# Nanobody variants against a winged helix-turn-helix protein

The target, a winged helix-turn-helix domain-containing protein from Gammaproteobacteria (possibly one domain of it): AGRSRAVPAHQLRGRRRLTRKEYAVLAALARHLGRVVTQQQLLKDIWGPTHVEDTHYLRVVVGHLRQKLGDDPASPRFLVTEAGVGYRLRDS

The starting nanobody: QVQLVESGGGMVQPGGSLRLSCAASGFISSNAWMSWVRRAPGKGPEWVSSILQSKGIMLYADSVKGRFTISRDNAKNTLYLQMNSLKPEDTALYYCAKGPSSTGGNRRDWGQGTQVTVSS

Predicted structure:
Amino acid sequence: AGRSRAVPAHQLRGRRRLTRKEYAVLAALARHLGRVVTQQQLLKDIWGPTHVEDTHYLRVVVGHLRQKLGDDPASPRFLVTEAGVGYRLRDS
Amino acid sequence: QVQLVESGGGMVQPGGSLRLSCAASGFISSNAWMSWVRRAPGKGPEWVSSILQSKGIMLYADSVKGRFTISRDNAKNTLYLQMNSLKPEDTALYYCAKGPSSTGGNRRDWGQGTQVTVSS
């Protein structure tokens, strides 16, 4: 297929910075890459044991992560929601 | 035909440095999650670091954050782990991994490992 001449491959422009919570969530999923980490475990570990039912905090963070990963929630390549259970990070 | 070959391990004193390499073939590793995992004597696997180079994301376990740096060389399809300020507790067999192919019927893509020994 036709390709225009690209900017050098090693020039990474627009690199996105992760907030502390975004980093923590992504790192927790990467530790168990390919496996479901429950929303309760993520909330407990990252927000604390008094927040294990605050699933909206997690949803907001996951939404931001999807944006930064370029992930389409309707057809996710990286972050998969396991409805009612939690999230997992795909290995491709 | 995924192949991962680790090298660069050795013996160092506490406070020393080593750079591990992982030569990858059979896939384009810049578009995949790549990880370093270590196994200390008598312990199960411990995640160390992961990179998704296409998105510029590098992640580290708390125990190594600030001391280890994960990177890749696209031209060589090679993953690196620069390990500084090494401690005796870093002693382990270090593996690179293409993120888990999963449990069950899928095989995890690991290299053979390279030994790092930190002793006074």
């Amino acid at each position: 297929a036709g390709r225009s001449r690209a900017v050098p491959a090693h020039q990474l422009r627009g690199r996105r910075r992760l907030t502390r919570k975004e980093y923590a969530v992504l790192a927790a999923l990467a530790r168990h890459l390919g496996r479901v980490v429950t929303q309760q475990q993520l909330l407990k570990d990252i927000w604390g044991p008094t927040h294990v039912e605050d699933t909206h905090y997690l949803r907001v963070v996951v939404g931001h992560l999807r944006q930064k990963l370029g992930d389409d929630p309707a057809s996710p390549r990286f972050l998969v929601t396991e409805a009612g259970v939690g999230y997992r990070l795909r290995d491709s | 035909q995924v192949q991962l070959v680790e090298s660069g391990g050795g013996m160092v004193q506490p406070g020393g440095s080593l750079r591990l390499s992982c030569a990858a073939s059979g896939f384009i590793s810049s578009n995949a999650w790549m990880s370093w995992v270590r196994r200390a004597p008598g312990k199960g696997p411990e995640w160390v670091s992961s990179i998704l180079q296409s998105k510029g994301i590098m992640l580290y376990a708390d125990s190594v954050k600030g001391r280890f740096t994960i990177s890749r060389d696209n031209a060589k399809n090679t993953l690196y782990l620069q390990m500084n300020s090494l401690k005796p507790e870093d002693t382990a067999l270090y593996y690179c991994a293409k993120g888990p192919s999963s449990t069950g019927g899928n095989r995890r893509d690991w290299g053979q490992g390279t030994q790092v020994t930190v002793s006074s």

The site centres on a helical face of the target bearing Tyr23, Leu26, Ala27, Ala30 and Arg31, together with the hydrophobic Leu33, Leu69, Phe78 and Leu89. Binder Trp33 in CDR1 lies against target Leu26, Leu33 and Leu89. In CDR2, Ile57 and Leu59 meet the helix, while Leu52 and Lys55 reach target Phe78. Framework residues Trp47, Tyr60 and Lys65 also touch the helix. Numbering is sequential along each chain and follows no antibody scheme.

All structures and binding outcomes here are computed predictions, and none comes from an experiment.

## 1. S50R, I57L and L59F

With the CDR2 swaps S50R, I57L and L59F, predicted affinity falls below that of the start. Arg50 hydrogen-bonds to the backbone of target Ala30, Leu57 reaches target His10 and Leu12, and Phe59 covers more of the helix. However, the binder shifts, and its Trp33, Trp47 and Lys55 lose their packing with target Leu26, Ala27 and Leu69, respectively. The added bulk may displace more useful contacts than it creates. The start remains the current lead.

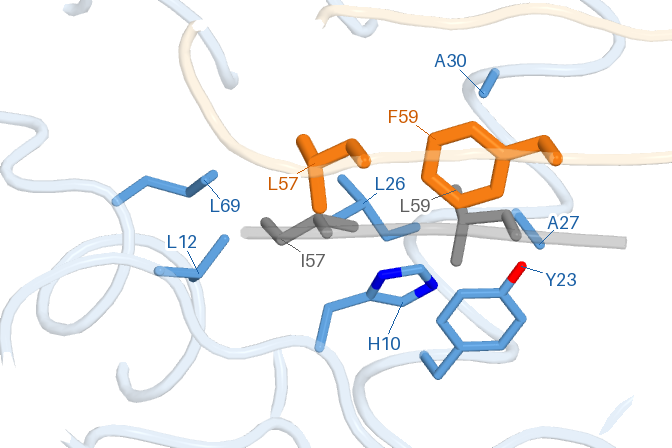
L59F and I57L near target His10, Leu12, Tyr23 and Leu26, with old side chains in gray, new ones in orange and target residues in blue. The close-ups each come from a single predicted structure, whose polar contacts are dashed; the text counts only contacts that most of the models share.

## 2. K55W and G99Y

Pairing K55W with G99Y lowers predicted affinity. Trp55 still rests against target Leu69 and Phe78 but lacks the lysine's hydrogen bond to the Leu69 backbone. Tyr99 in CDR3 meets target Asp91, the pose moves, and binder Trp33 leaves target Leu26. The lost hydrogen bond is a plausible cost, although either swap could be responsible.

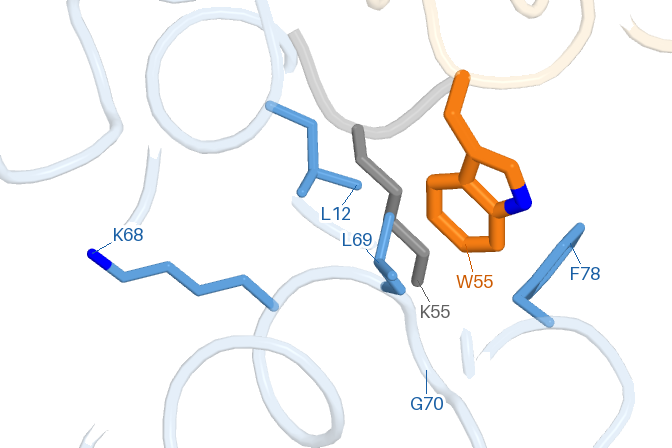
K55W beside target Lys68, Leu69 and Phe78.

## 3. L59Y and S101D

Predicted affinity falls sharply for the mutant carrying L59Y and S101D. It cannot be placed reliably on the target, so any explanation rests on the old contacts. Leu59 sits against target Tyr23 and Leu26, where a larger, more polar tyrosine may fit poorly. Ser101 grazes target Asp91, which could repel an aspartate.

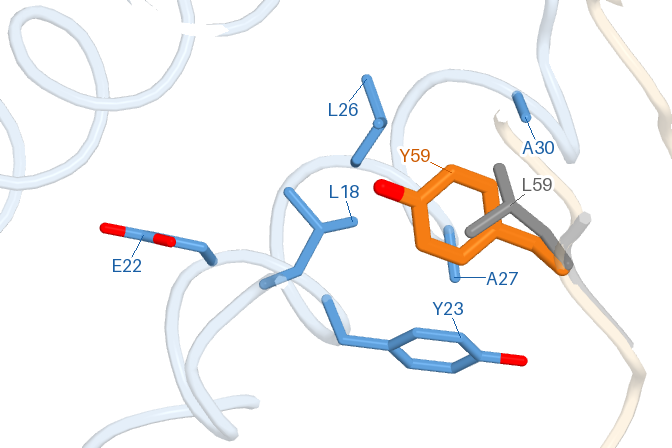
L59Y laid onto the current lead's pose, near target Tyr23, Leu26 and Ala27.

## 4. S101H

S101H alone leaves predicted affinity about level. The CDR3 serine only brushes target Asp91, whereas the histidine, in a shifted pose, hydrogen-bonds to the backbone of target Ala30 and leans on Leu33. These new contacts bring no clear benefit, and the swap is not kept.

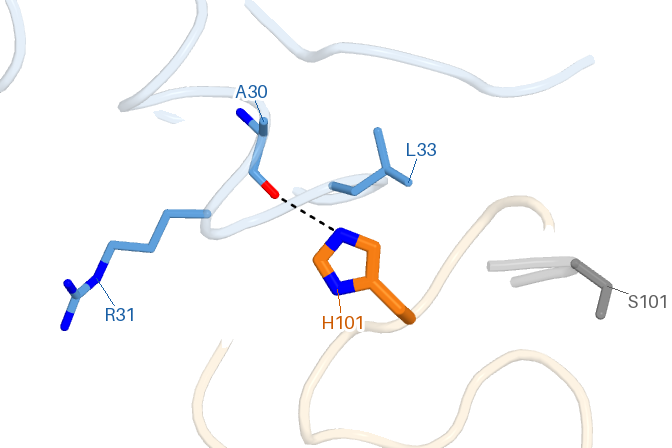
S101H near target Ala30, Arg31 and Leu33, with the old binder laid onto the new pose.

## 5. L52R, G56F and I57V

Together, L52R, G56F and I57V cause a large fall in predicted affinity. No dependable binding arrangement emerges. Arg52 puts a charge where leucine meets target Phe78, Phe56 adds a ring to a flexible position near target Arg15, and Val57 shortens the side chain facing target Leu26. Any of these could unsettle CDR2.

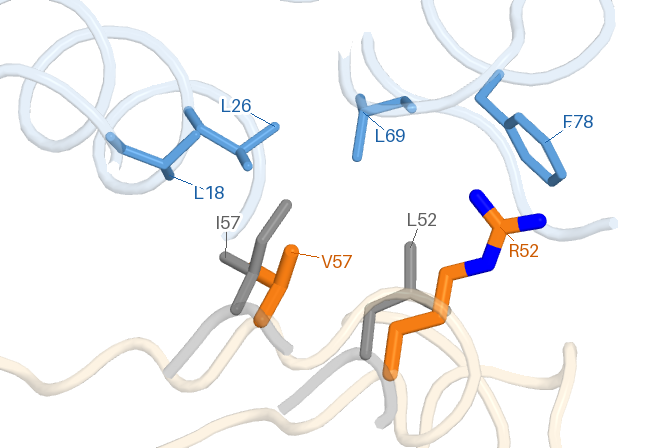
I57V and L52R with target Leu18, Leu26, Leu69 and Phe78.

## 6. I57D

The single swap I57D sends predicted affinity steeply down. Ile57 makes a hydrophobic contact with target Leu26, and the mutant's placement is uncertain. A short, charged aspartate probably pays a high price for shedding water beside this nonpolar surface.

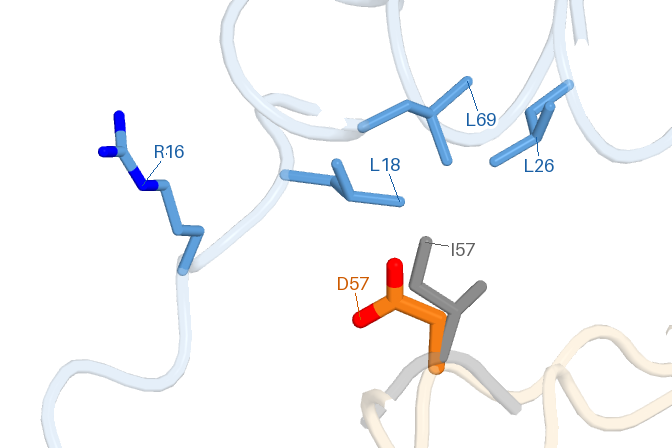
I57D superposed on the current lead's pose, among target Arg16, Leu18, Leu26 and Leu69.

## 7. I57R

With I57R, predicted affinity also falls far below that of the current lead. Again there is no trustworthy model of the complex. Since a long positive side chain fares poorly, as a short negative one does, the surface around target Leu26 appears to disfavor charge of either sign.

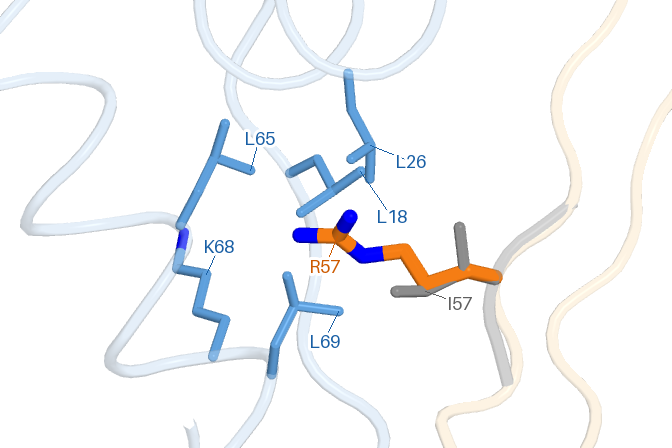
I57R laid onto the current lead's pose, near target Leu18, Leu26, Lys68 and Leu69.

## 8. S50D and I57Y

Predicted affinity rises when S50D and I57Y are combined. Tyr57 trades the isoleucine's contact with target Leu26 for Leu18, Lys68 and Leu69, and hydrogen-bonds to the backbone of target Arg16. An uncharged ring with a polar tip seems well suited to a hydrophobic patch edged by exposed backbone.

Asp50 sits more closely against target Ala30 than serine does, and binder Trp33 gains hydrogen bonds with target Arg90 and Asp91. The effects of the two swaps cannot be separated, and both pass into the current lead.

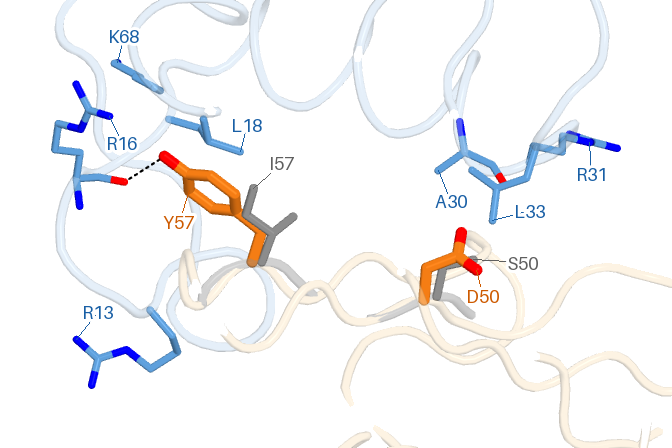
I57Y and S50D with target Arg16, Leu18, Ala30 and Lys68.

## 9. W33N, G56E and P100Q

The mutant with W33N, G56E and P100Q shows a steep fall in predicted affinity. Its position on the target is unresolved. In the current lead, Trp33 spans target Leu26, Leu33, Leu89 and Arg90, a surface that a small polar asparagine is unlikely to cover. Replacing Gly56 near target Arg13, or Pro100 against target Leu33 and Arg90, could also contribute.

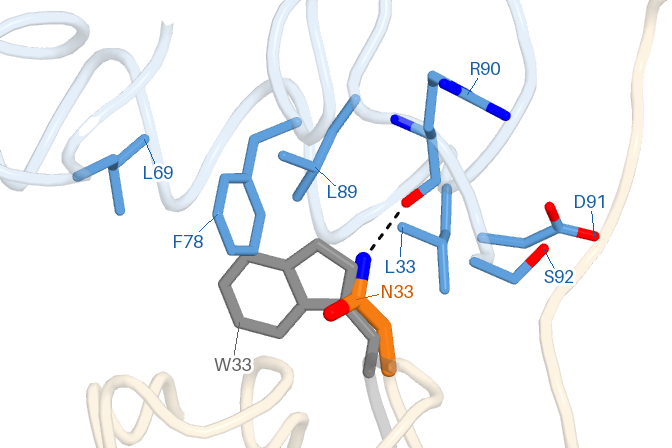
W33N facing target Leu33, Leu89, Arg90 and Asp91.

## 10. N31D, D50S and S102V

N31D, D50S and S102V together raise predicted affinity. Asp31 in CDR1 keeps the asparagine's contact with target Phe78 and adds a salt bridge to target Arg77. Position 50 returns to a serine that only skims target Ala30, and Val102 gives up the contact that Ser102 makes with target Arg90.

As the pose shifts, binder Lys55 gains a hydrogen bond to the backbone of target Leu69 and Tyr57 reaches target Leu26, while Trp33 loses its links to target Arg90 and Asp91. The charge pairing may explain the gain, but no mutant isolates it. This design becomes the current lead.

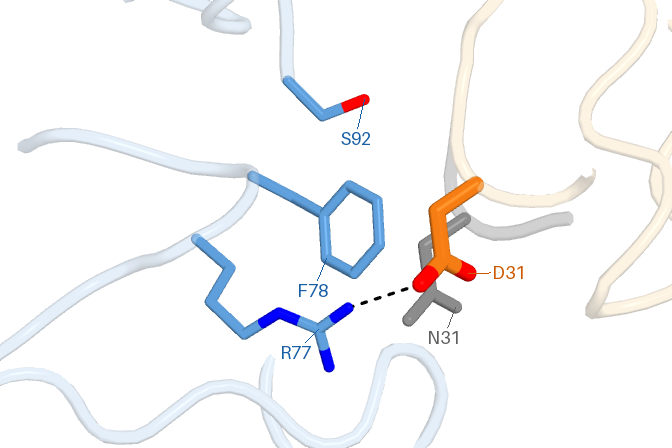
N31D beside target Arg77 and Phe78.

## 11. K55I

K55I brings a large fall in predicted affinity. Isoleucine still touches target Leu69 but loses both the hydrogen bond to its backbone and the contact with target Phe78. The binder moves, and other contacts break, including that of Trp33 with target Leu33. Taken with mutant 2, this suggests that hydrophobicity alone is insufficient here: lysine supplies both a long chain for packing and an amine for hydrogen bonding.

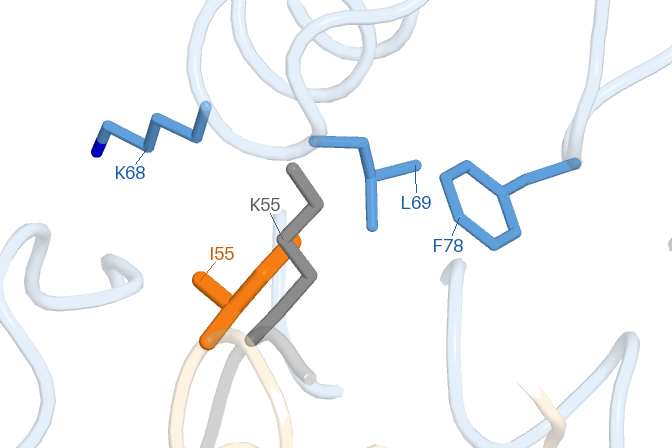
K55I next to target Lys68, Leu69 and Phe78.

## 12. N106W

Predicted affinity falls with the CDR3 swap N106W. Neither residue contacts the target consistently, although binder Tyr57 loses touch with target Leu26. The effect may be indirect, as the local contacts do not explain it.

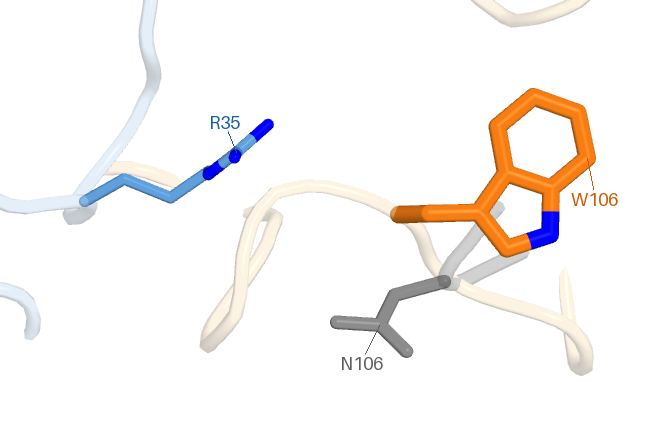
N106W shown with target Arg35.

## 13. P100Q

On its own, P100Q raises predicted affinity. Proline lies against target Asp91, whereas glutamine merely grazes target Leu33. The new contacts appear elsewhere: binder Ser101 forms a backbone-to-backbone hydrogen bond with target Leu33 and meets Arg35, and binder Tyr57 reaches target Arg15. Removing the rigid proline may let CDR3 settle along the target loop. The swap joins the current lead, and its result hints that the other swaps drive the fall in mutant 9.

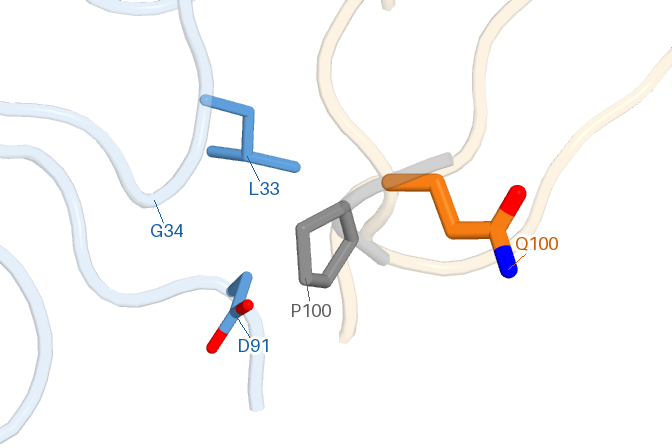
P100Q near target Leu33, Gly34 and Asp91.

## 14. T103K

After T103K, predicted affinity is essentially unchanged. Lysine makes fuller contact with target Arg35 than threonine does, but binder Ser101 loses its own contact with Arg35 and its hydrogen bond to target Leu33. Gain and loss may cancel, and Thr103 is retained.

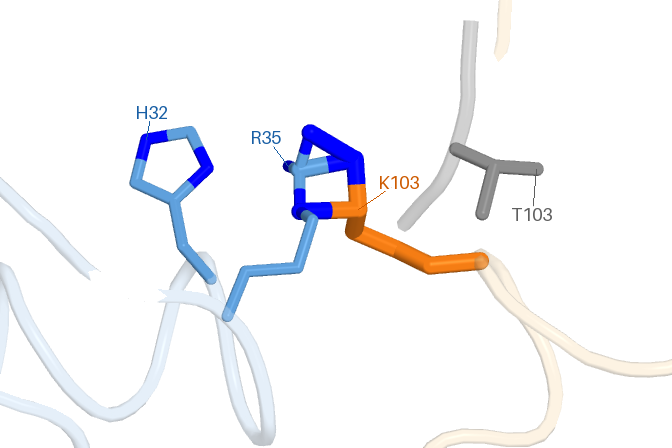
T103K near target His32 and Arg35, with the old binder superposed on the new pose.

## 15. W33D

W33D makes predicted affinity fall sharply. The swap replaces a broad aromatic surface against target Leu26, Leu33 and Leu89 with a small charged group, and no reliable complex is obtained. As in mutant 9, this leucine cluster appears to need a large nonpolar partner.

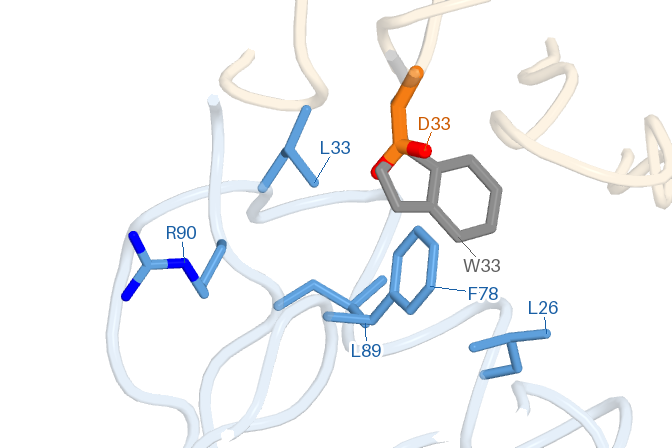
W33D laid onto the current lead's pose, among target Leu26, Leu33 and Leu89.

## 16. G56Y, M58P and L59N

Combining G56Y, M58P and L59N lowers predicted affinity greatly. The mutant has no well-defined placement. Tyr56 may disturb the glycine's backbone hydrogen bond to target Arg15, Pro58 may distort the binder's backbone, and Asn59 puts a polar group against target Tyr23, Leu26 and Ala27. Their separate costs are unknown, and none is kept.

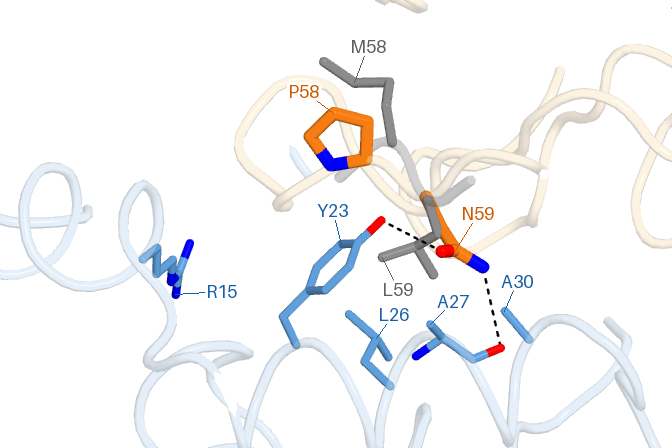
L59N and M58P with target Arg15, Tyr23, Leu26 and Ala27.

## The final design

Mutant 13 is the best design overall, with a predicted affinity far above that of the start. It carries N31D, I57Y, P100Q and S102V.

Its sequence: QVQLVESGGGMVQPGGSLRLSCAASGFISSDAWMSWVRRAPGKGPEWVSSILQSKGYMLYADSVKGRFTISRDNAKNTLYLQMNSLKPEDTALYYCAKGQSVTGGNRRDWGQGTQVTVSS

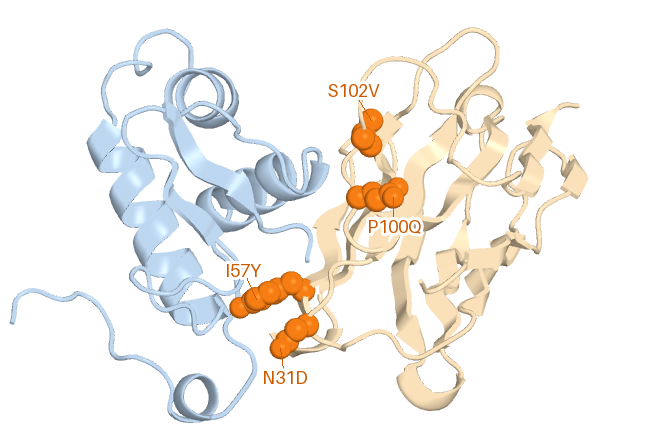
The whole final complex, with the target in pale blue, the binder in pale orange and the side chains that differ from the start as orange spheres.

## What this target wants from a binder

The predictions favor a hydrophobic centre. Binder Trp33 covers target Leu26, Leu33 and Leu89, while Leu52 meets target Phe78, and Trp47 and Leu59 lie along the helix. Position 57 suits an uncharged side chain, and in the best design it is a tyrosine that contacts target leucines and hydrogen-bonds to the backbone of target Arg16. Framework Tyr60 and Lys65 engage target Tyr23.

Around this centre, the favored polar groups have specific partners. Binder Lys55 bonds to the backbone of target Leu69, Asp31 pairs with target Arg77, and the Gly56 backbone bonds to target Arg15. Glutamine is preferred to proline at position 100, perhaps because it lets Ser101 pair with the backbone of target Leu33.

The predictions argue against charge at position 57, small polar residues at 33 and hydrophobic replacements for Lys55. Tryptophan at 106 and every tested combination that replaces Gly56 or Leu59 also fare worse. Extra contacts alone do not ensure higher predicted affinity, especially when they displace existing ones.